# Redesigning a minibinder against a fish galectin

## The target and its site

The target was a galectin from Acanthomorphata, the spiny-rayed fishes. Galectins are best known for binding β-galactoside sugars. The structures and the binding outcomes described here were all computed; none was measured.

Target sequence: MKIQDMSIKQGLELKVRVKPGESGDSFAINIGHDRENIAMHLNPRLDSNTIVFNSLSGGSWGDEIHESNFPFRRGEECKFYINFNNEEFYIKLPDGSMITFPNRLGDVKYKYFDVSGDARIIGLKLK

Starting binder, 72 residues: GIENTAPEIRLDEKTGKEYVEATGTYEGDPGRIYIVYMPLSLFMSSSEEDMDINYKEIYEAAEKKLEEAVLQ

Computed backbone of the complex, before any changes:
């Protein structure tokens, strides 16, 4: 699922309801400008129970950040919330815990959203 | 006009069809929340590899449907 012209702006909150596949290895949520410029790549890895965060600038990946708190399960719907400013992304995980990831592209507006890997979007809302 | 237009993309798990549920308020009736529904397929540009969705088109269509709902 790829969404263009989504005015994801500082001050808004993106609510994501997702269901990981019954046997999938991972999925990813991407927020950025386009396929080559991703401000936040959020990658739950179900095969290793870790969340990997990264950024993509001009087609080049930055340094990975790993989060060991892993409130995702195969076949189970969960929801999480994303907001940001020019310095950081704030992610409220399905268990209610908050984590951050640096906004390396540094912008306050992103128009591109996609979901990849073995998961389905059950609900997506920007408010 | 319509205020606080808030579309949500949803999956109906019984039918497997994606749809949009959009809510909004009207300044002439501030205590009422209006709600409308649209198939997501109206906004999809399909290819064999990708399902492309334009959010601006969803938002504009949702606002128009909410305006129509207010007039009824």
């Amino acid at each position: 699922m790829k969404i263009q012209d989504m005015s994801i702006k500082q001050g808004l909150e993106l609510k994501v309801r997702v269901k990981p596949g019954e046997s999938g290895d991972s999925f990813a949520i991407n927020i950025g400008h386009d396929r080559e410029n991703i401000a936040m790549h959020l990658n739950p890895r179900l095969d290793s129970n870790t969340i990997v965060f990264n950024s993509l600038s001009g087609g080049s990946w930055g340094d990975e950040i790993h989060e060991s708190n892993f409130p995702f399960r195969r076949g189970e719907e969960c929801k999480f919330y994303i907001n940001f400013n020019n310095e950081e992304f704030y992610i409220k995980l399905p268990d209610g815990s908050m984590i951050t990831f640096p906004n390396r592209l540094g912008d306050v507006k992103y128009k591109y959203f996609d979901v990849s890997g073995d998961a389905r979007i059950i609900g997506l809302k920007l408010k | 006009g319509i205020e606080n237009t808030a579309p949500e993309i949803r999956l109906d798990e019984k039918t497997g069809k994606e749809y949009v549920e959009a809510t909004g308020t009207y300044e002439g009736d501030p205590g009422r929340i209006y709600i409308v529904y649209m198939p997501l397929s109206l906004f999809m540009s399909s290819s064999e590899e990708d399902m492309d969705i334009n959010y601006k088109e969803i938002y504009e269509a949702a606002e128009k449907k909410l305006e129509e709902a207010v007039l009824q």

The site joined two target strand segments, M1 to Q4 and R120 to L126, with R17 and K19 on a further strand and D5, M6 and E77 in loops. It was rich in positive charge (K2, R17, K19, R120, K125) and also offered greasy side chains.

In the starting design, binder strand 1 lay along the second segment. The backbones of I9 and L11 hydrogen-bonded with those of target L124 and I122, while E8 rested against K125. Nearby, binder E13 formed a salt bridge with K19. The loop around residues 50 to 54 and Y55, at the start of helix 1, covered the first segment.

## Strand 1 and the loop before the helix

The first variant, I9M/E13R/D50E, was predicted to be strongly harmful, and the starting design remained the running best. I9 had packed on target L124, E13 had paired with K19, and D50 had formed a salt bridge with K2. The model gave no reliable placement for the variant, so its new contacts could not be read. One likely contributor was E13R, which set a positive charge facing K19.

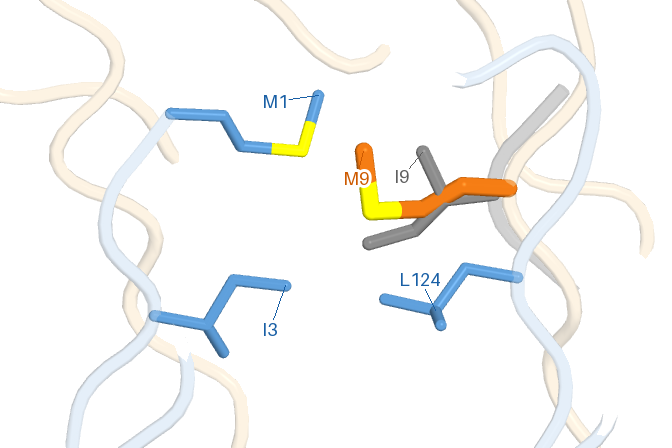
Close-up of I9M laid onto the earlier design's pose, with the old side chain gray, the new one orange, and target residues M1, I3 and L124 blue. Throughout, dashed lines are the polar contacts of just the one model drawn; some don't hold up in repeat predictions, and the text doesn't count them.

M51S/Y55M came next and was far inferior by the score, so the running best was unchanged. Loop residue M51 had made only slight contact with target M1 and K2. Y55 had done more, packing on I3 and M6 while its backbone hydrogen-bonded with Q4. The variant's pose was too uncertain to show which of these contacts survived, or which mutation mattered more.

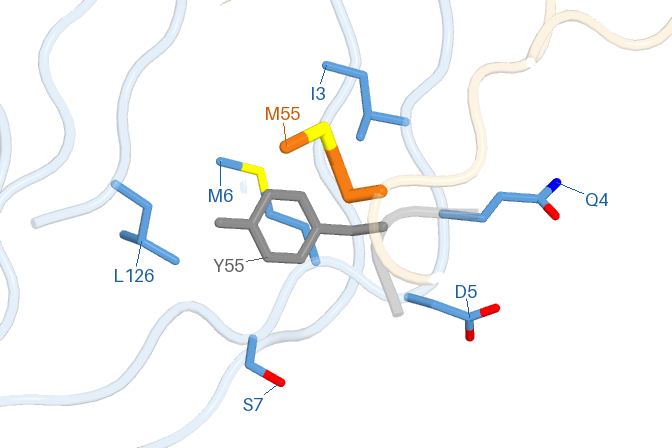
Close-up of Y55M with target residues I3, Q4, D5, M6, S7 and L126.

For R10A/L11I/I53V, the model predicted a large loss, and the running best stood. R10 had sat near target R17, an unfavorable pairing of like charges. L11 had packed on R120 and I122, and loop residue I53 on M1 and I3. Alanine removed the like charge and the other two changes were conservative, so the old contacts did not explain so large a loss. The new pose was unreliable.

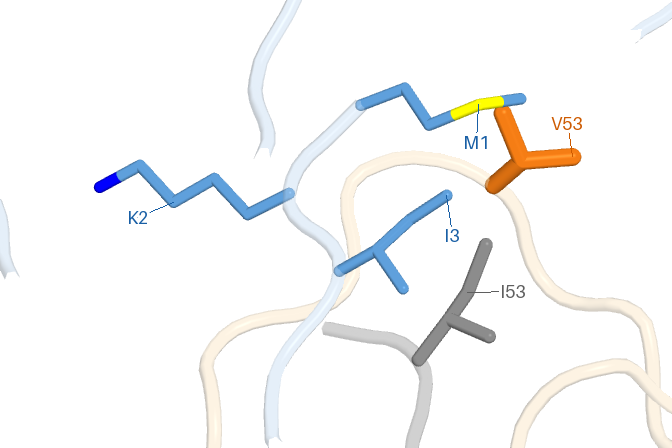
Close-up of I53V laid onto the earlier design's pose, with target residues M1, K2 and I3.

## The start of strand 1 and its neighbor, strand 2

P7I/Y26W was expected to hurt binding badly and was not carried forward. P7, at the start of strand 1, had only grazed target K125 and its neighbors, and loop residue Y26 had made no steady contact with the target. Nothing in these contacts accounted for the result, and the variant had no dependable pose.

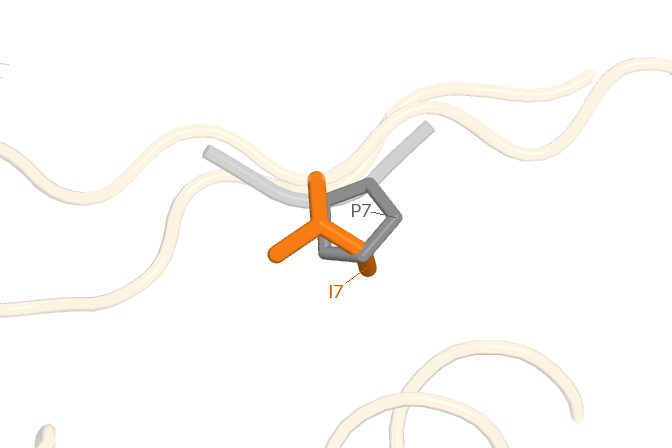
Close-up of P7I laid onto the earlier design's pose, with no target residue close enough to be drawn.

E18Y/Y26W was far superior by the score and became the running best. E18, on strand 2, had made no steady target contact. Y18 packed on target M1, and its side chain hydrogen-bonded to the backbone of I121. Binder M51 also came to pack on M1. W26 still touched nothing steadily, so the new contacts pointed to Y18, although the pair was never separated. Tyrosine probably suited the spot because it offers both a ring and a polar hydroxyl.

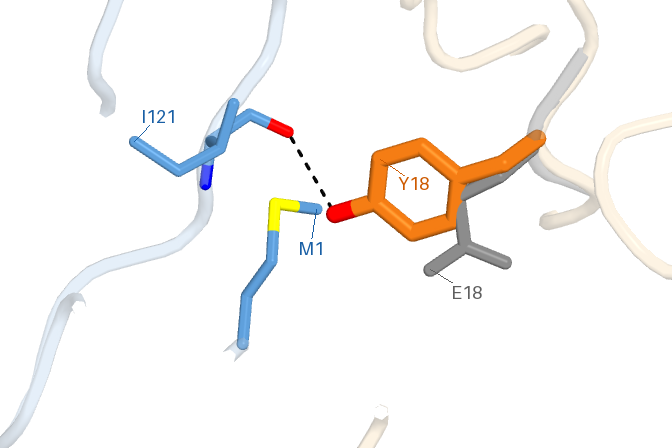
Close-up of E18Y with target residues M1 and I121.

R10D/L11N, built on that new running best, had a strongly negative predicted effect and was dropped. The aspartate replaced a like charge near target R17 with an opposite one, which might have been expected to help. L11N, however, put a polar side chain where leucine had packed on R120 and I122, a plausible source of trouble. Without a trustworthy pose, the two effects could not be weighed.

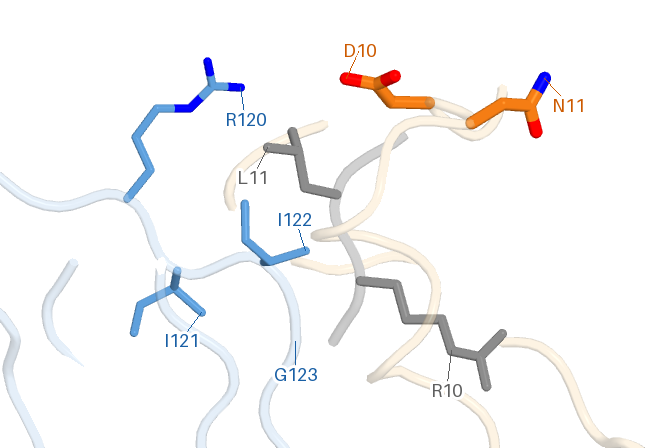
Close-up of L11N and R10D laid onto the earlier design's pose, with target residues R120, I121, I122 and G123.

## The loop from 50 to 54 and the start of strand 1

D50N/M51Q/N54H was predicted to be helpful, a plain gain rather than a large one, and replaced the running best. In the previous best, D50 had no longer held K2, M51 had packed on M1, and N54 had hydrogen-bonded to D5. Q51 and H54 made only slight contact, and N50 none that was steady. The visible gain lay at the unchanged D52, which now packed on and hydrogen-bonded to target Q4. The loop may have resettled to favor D52, but no single mutation could be credited.

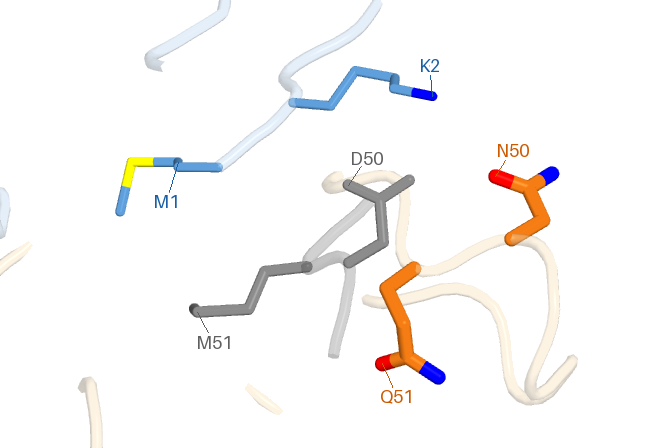
Close-up of M51Q and D50N with target residues M1 and K2.

A6R/P7Y was far inferior by the score, leaving the running best in place. A6 had grazed target K125, and R6 made no steady contact. Y7 kept the same slight touches on L124, K125 and L126 that P7 had made. These small differences did not explain the size of the predicted loss.

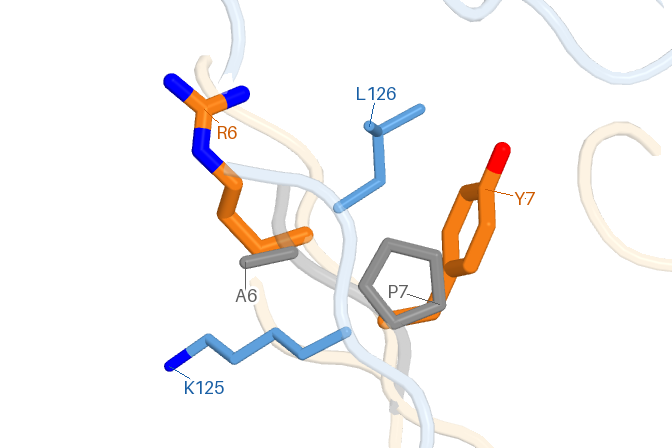
Close-up of P7Y and A6R with target residues K125 and L126.

## Strand 1, D52 and Y55

E8V/Q51F/Y55F was expected to hurt severely, and the running best was retained. E8 had packed on target K125, Q51 had barely met K2, and Y55 had packed on I3 and M6. The pose was not confident. Valine took away a negative charge beside a lysine, which may have contributed.

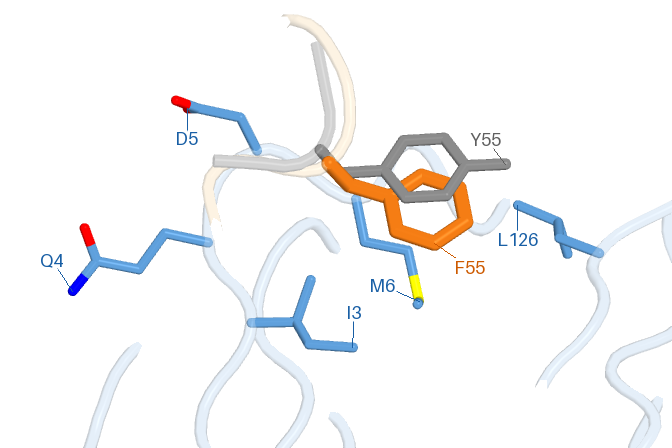
Close-up of Y55F with target residues I3, Q4, D5, M6 and L126.

P7A/L11I was also predicted to be very harmful and was not adopted. Here the contacts could be read, and they had not changed: A7 grazed the same three target residues, while I11 still packed on R120 and I122 and kept its backbone hydrogen bond with I122. The predicted loss therefore had no visible explanation.

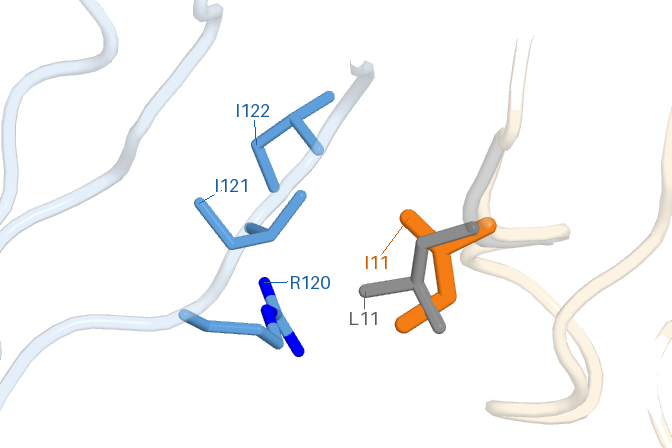
Close-up of L11I with target residues R120, I121 and I122.

With E8M/R10E/D52H, the predicted effect was strongly negative, and the running best did not change. D52 had formed a salt bridge with target K2 as well as its contacts with Q4, and E8 had lain against K125. Losing two acidic side chains beside lysines probably hurt, though the uncertain pose left this unconfirmed. Giving R10 a charge opposite to that of R17 did not rescue the combination.

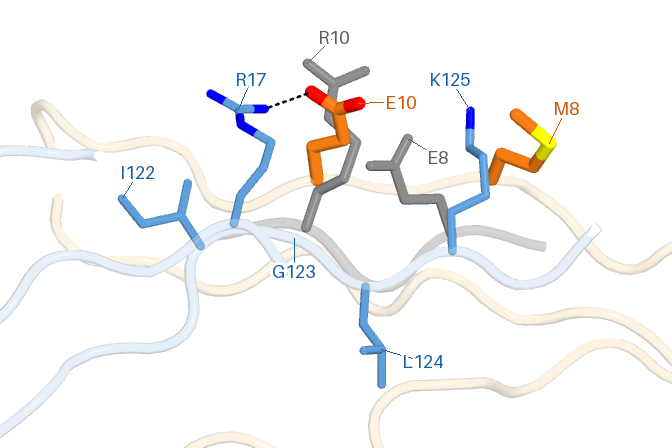
Close-up of R10E and E8M with target residues R17, I122, G123, L124 and K125.

L11A/Y55H brought a large predicted loss and was set aside. A11 kept its backbone hydrogen bond with target I122 and still packed there, but no longer on R120. H55 still packed on I3 and M6 but lost the backbone hydrogen bond with Q4. Alanine was probably too small to fill leucine's place, though the mutations' shares could not be separated.

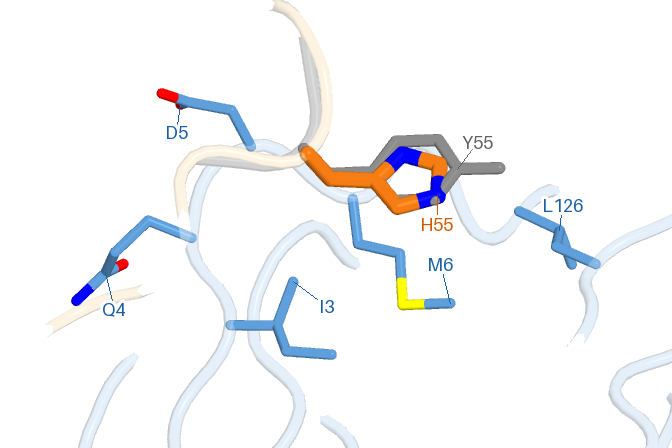
Close-up of Y55H with target residues I3, Q4, D5, M6 and L126.

## L11, E13 and Y55

E8R/L11M was far inferior by the score and did not displace the running best. Arginine placed a positive charge near target K125, where repulsion was likely. Methionine kept position 11 greasy, yet the combination still failed to give a confident pose.

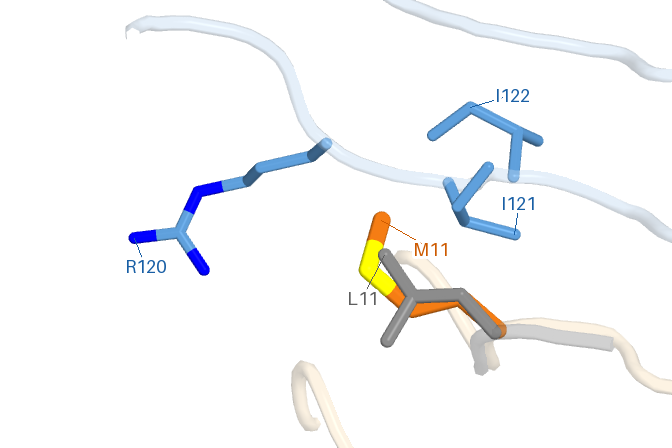
Close-up of L11M with target residues R120, I121 and I122.

A6P/E13L/Y55W was predicted to do serious harm, so the running best held. Leucine could not maintain E13's salt bridge with target K19, a likely part of the loss. Tryptophan kept an aromatic ring at position 55, but the pose was too unsure to reveal its contacts.

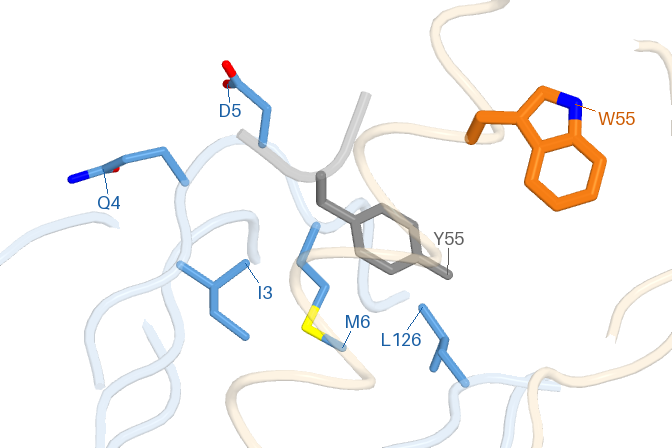
Close-up of Y55W laid onto the earlier design's pose, with target residues I3, Q4, D5, M6 and L126.

E13K/Y55F was likewise expected to hurt greatly and was discarded. Lysine at position 13 would have faced target K19 with a like charge, the probable weakness. Phenylalanine differed from Y55 only by the missing hydroxyl, but its own effect was not isolated, and no reliable pose emerged.

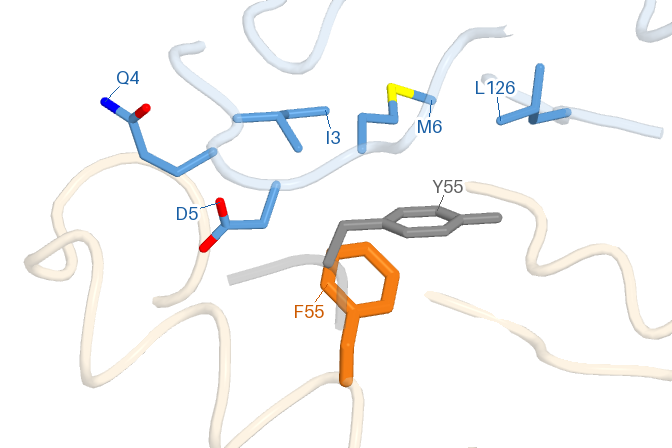
Close-up of Y55F laid onto the earlier design's pose, with target residues I3, Q4, D5, M6 and L126.

## The loop and both strands

E8I/D52Q/I53L produced a large predicted loss and left the running best untouched. Glutamine is uncharged and could not replace D52's salt bridge with target K2, and isoleucine likewise removed the acid near K125. I53 had packed on M1 and I3, with backbone hydrogen bonds to K2 and Q4; whether L53 preserved these was unclear from the pose.

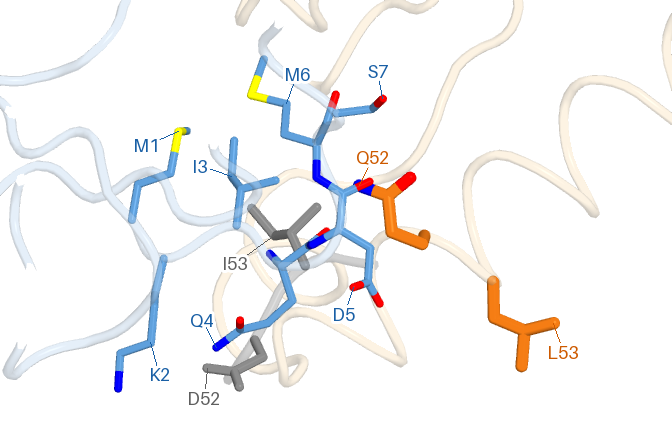
Close-up of I53L and D52Q laid onto the earlier design's pose, with target residues M1, K2, I3, Q4, D5, M6 and S7.

I9Y/Y18M/D52Y was far inferior by the score and was rejected. I9 had contributed its backbone hydrogen bond with target L124, Y18 its contacts with M1 and I121, and D52 its hold on K2 and Q4. Methionine has no hydroxyl and tyrosine no acidic group, so polar contacts were probably lost at both 18 and 52, but the pose could not confirm it.

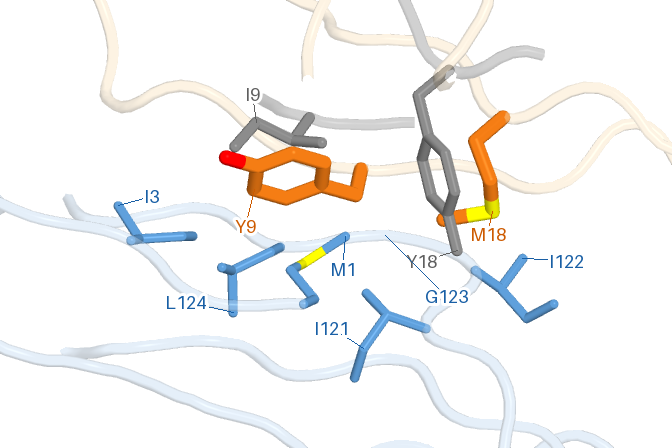
Close-up of I9Y and Y18M laid onto the earlier design's pose, with target residues M1, I3, I121, I122, G123 and L124.

The overall best was therefore the design carrying E18Y, Y26W, D50N, M51Q and N54H, which was far superior to the starting design by the score and had a confident predicted interface.

Final binder: GIENTAPEIRLDEKTGKYYVEATGTWEGDPGRIYIVYMPLSLFMSSSEENQDIHYKEIYEAAEKKLEEAVLQ

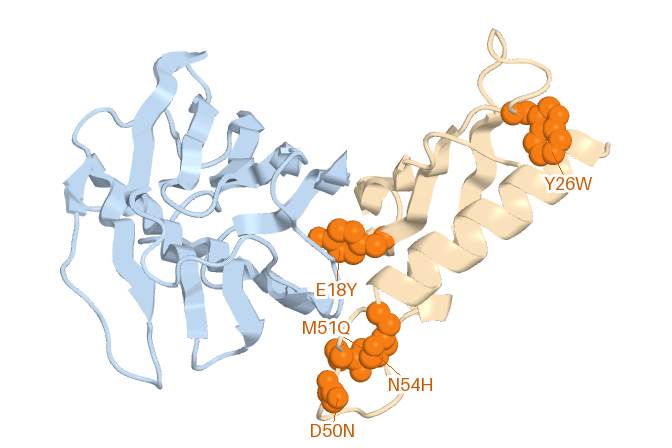
The whole final complex, with the target pale blue, the binder pale orange, and the side chains that differ from the start shown as orange spheres.

## What this target wants from a binder

The predictions favor a strand laid along target residues 120 to 126, with I9 and L11 supplying backbone hydrogen bonds. Position 11 favors leucine: alanine, asparagine, isoleucine and methionine all appeared in much poorer variants, though always with other mutations.

They also favor acidic side chains facing the lysines: E8 near K125, E13 with K19, and D52 with K2. Every neutral or basic replacement tried there belonged to a variant with a large predicted loss, so such changes are best avoided, even though none was tested alone. R10 looks poorly matched to R17, yet variants with alanine or an acid there also did badly, so charge alone is not a safe guide.

Around M1 to M6, the predictions favor tyrosine at 18, isoleucine at 53 and tyrosine at 55. At 55, neither a greasy nor an aromatic side chain was enough in the combinations tried. Positions 50, 51 and 54 tolerated a joint change to polar residues, with D52 kept. P7 and A6 touched the target only slightly, but variants that altered them scored far worse, for reasons the contacts do not show. A position with little contact is therefore not necessarily free to change.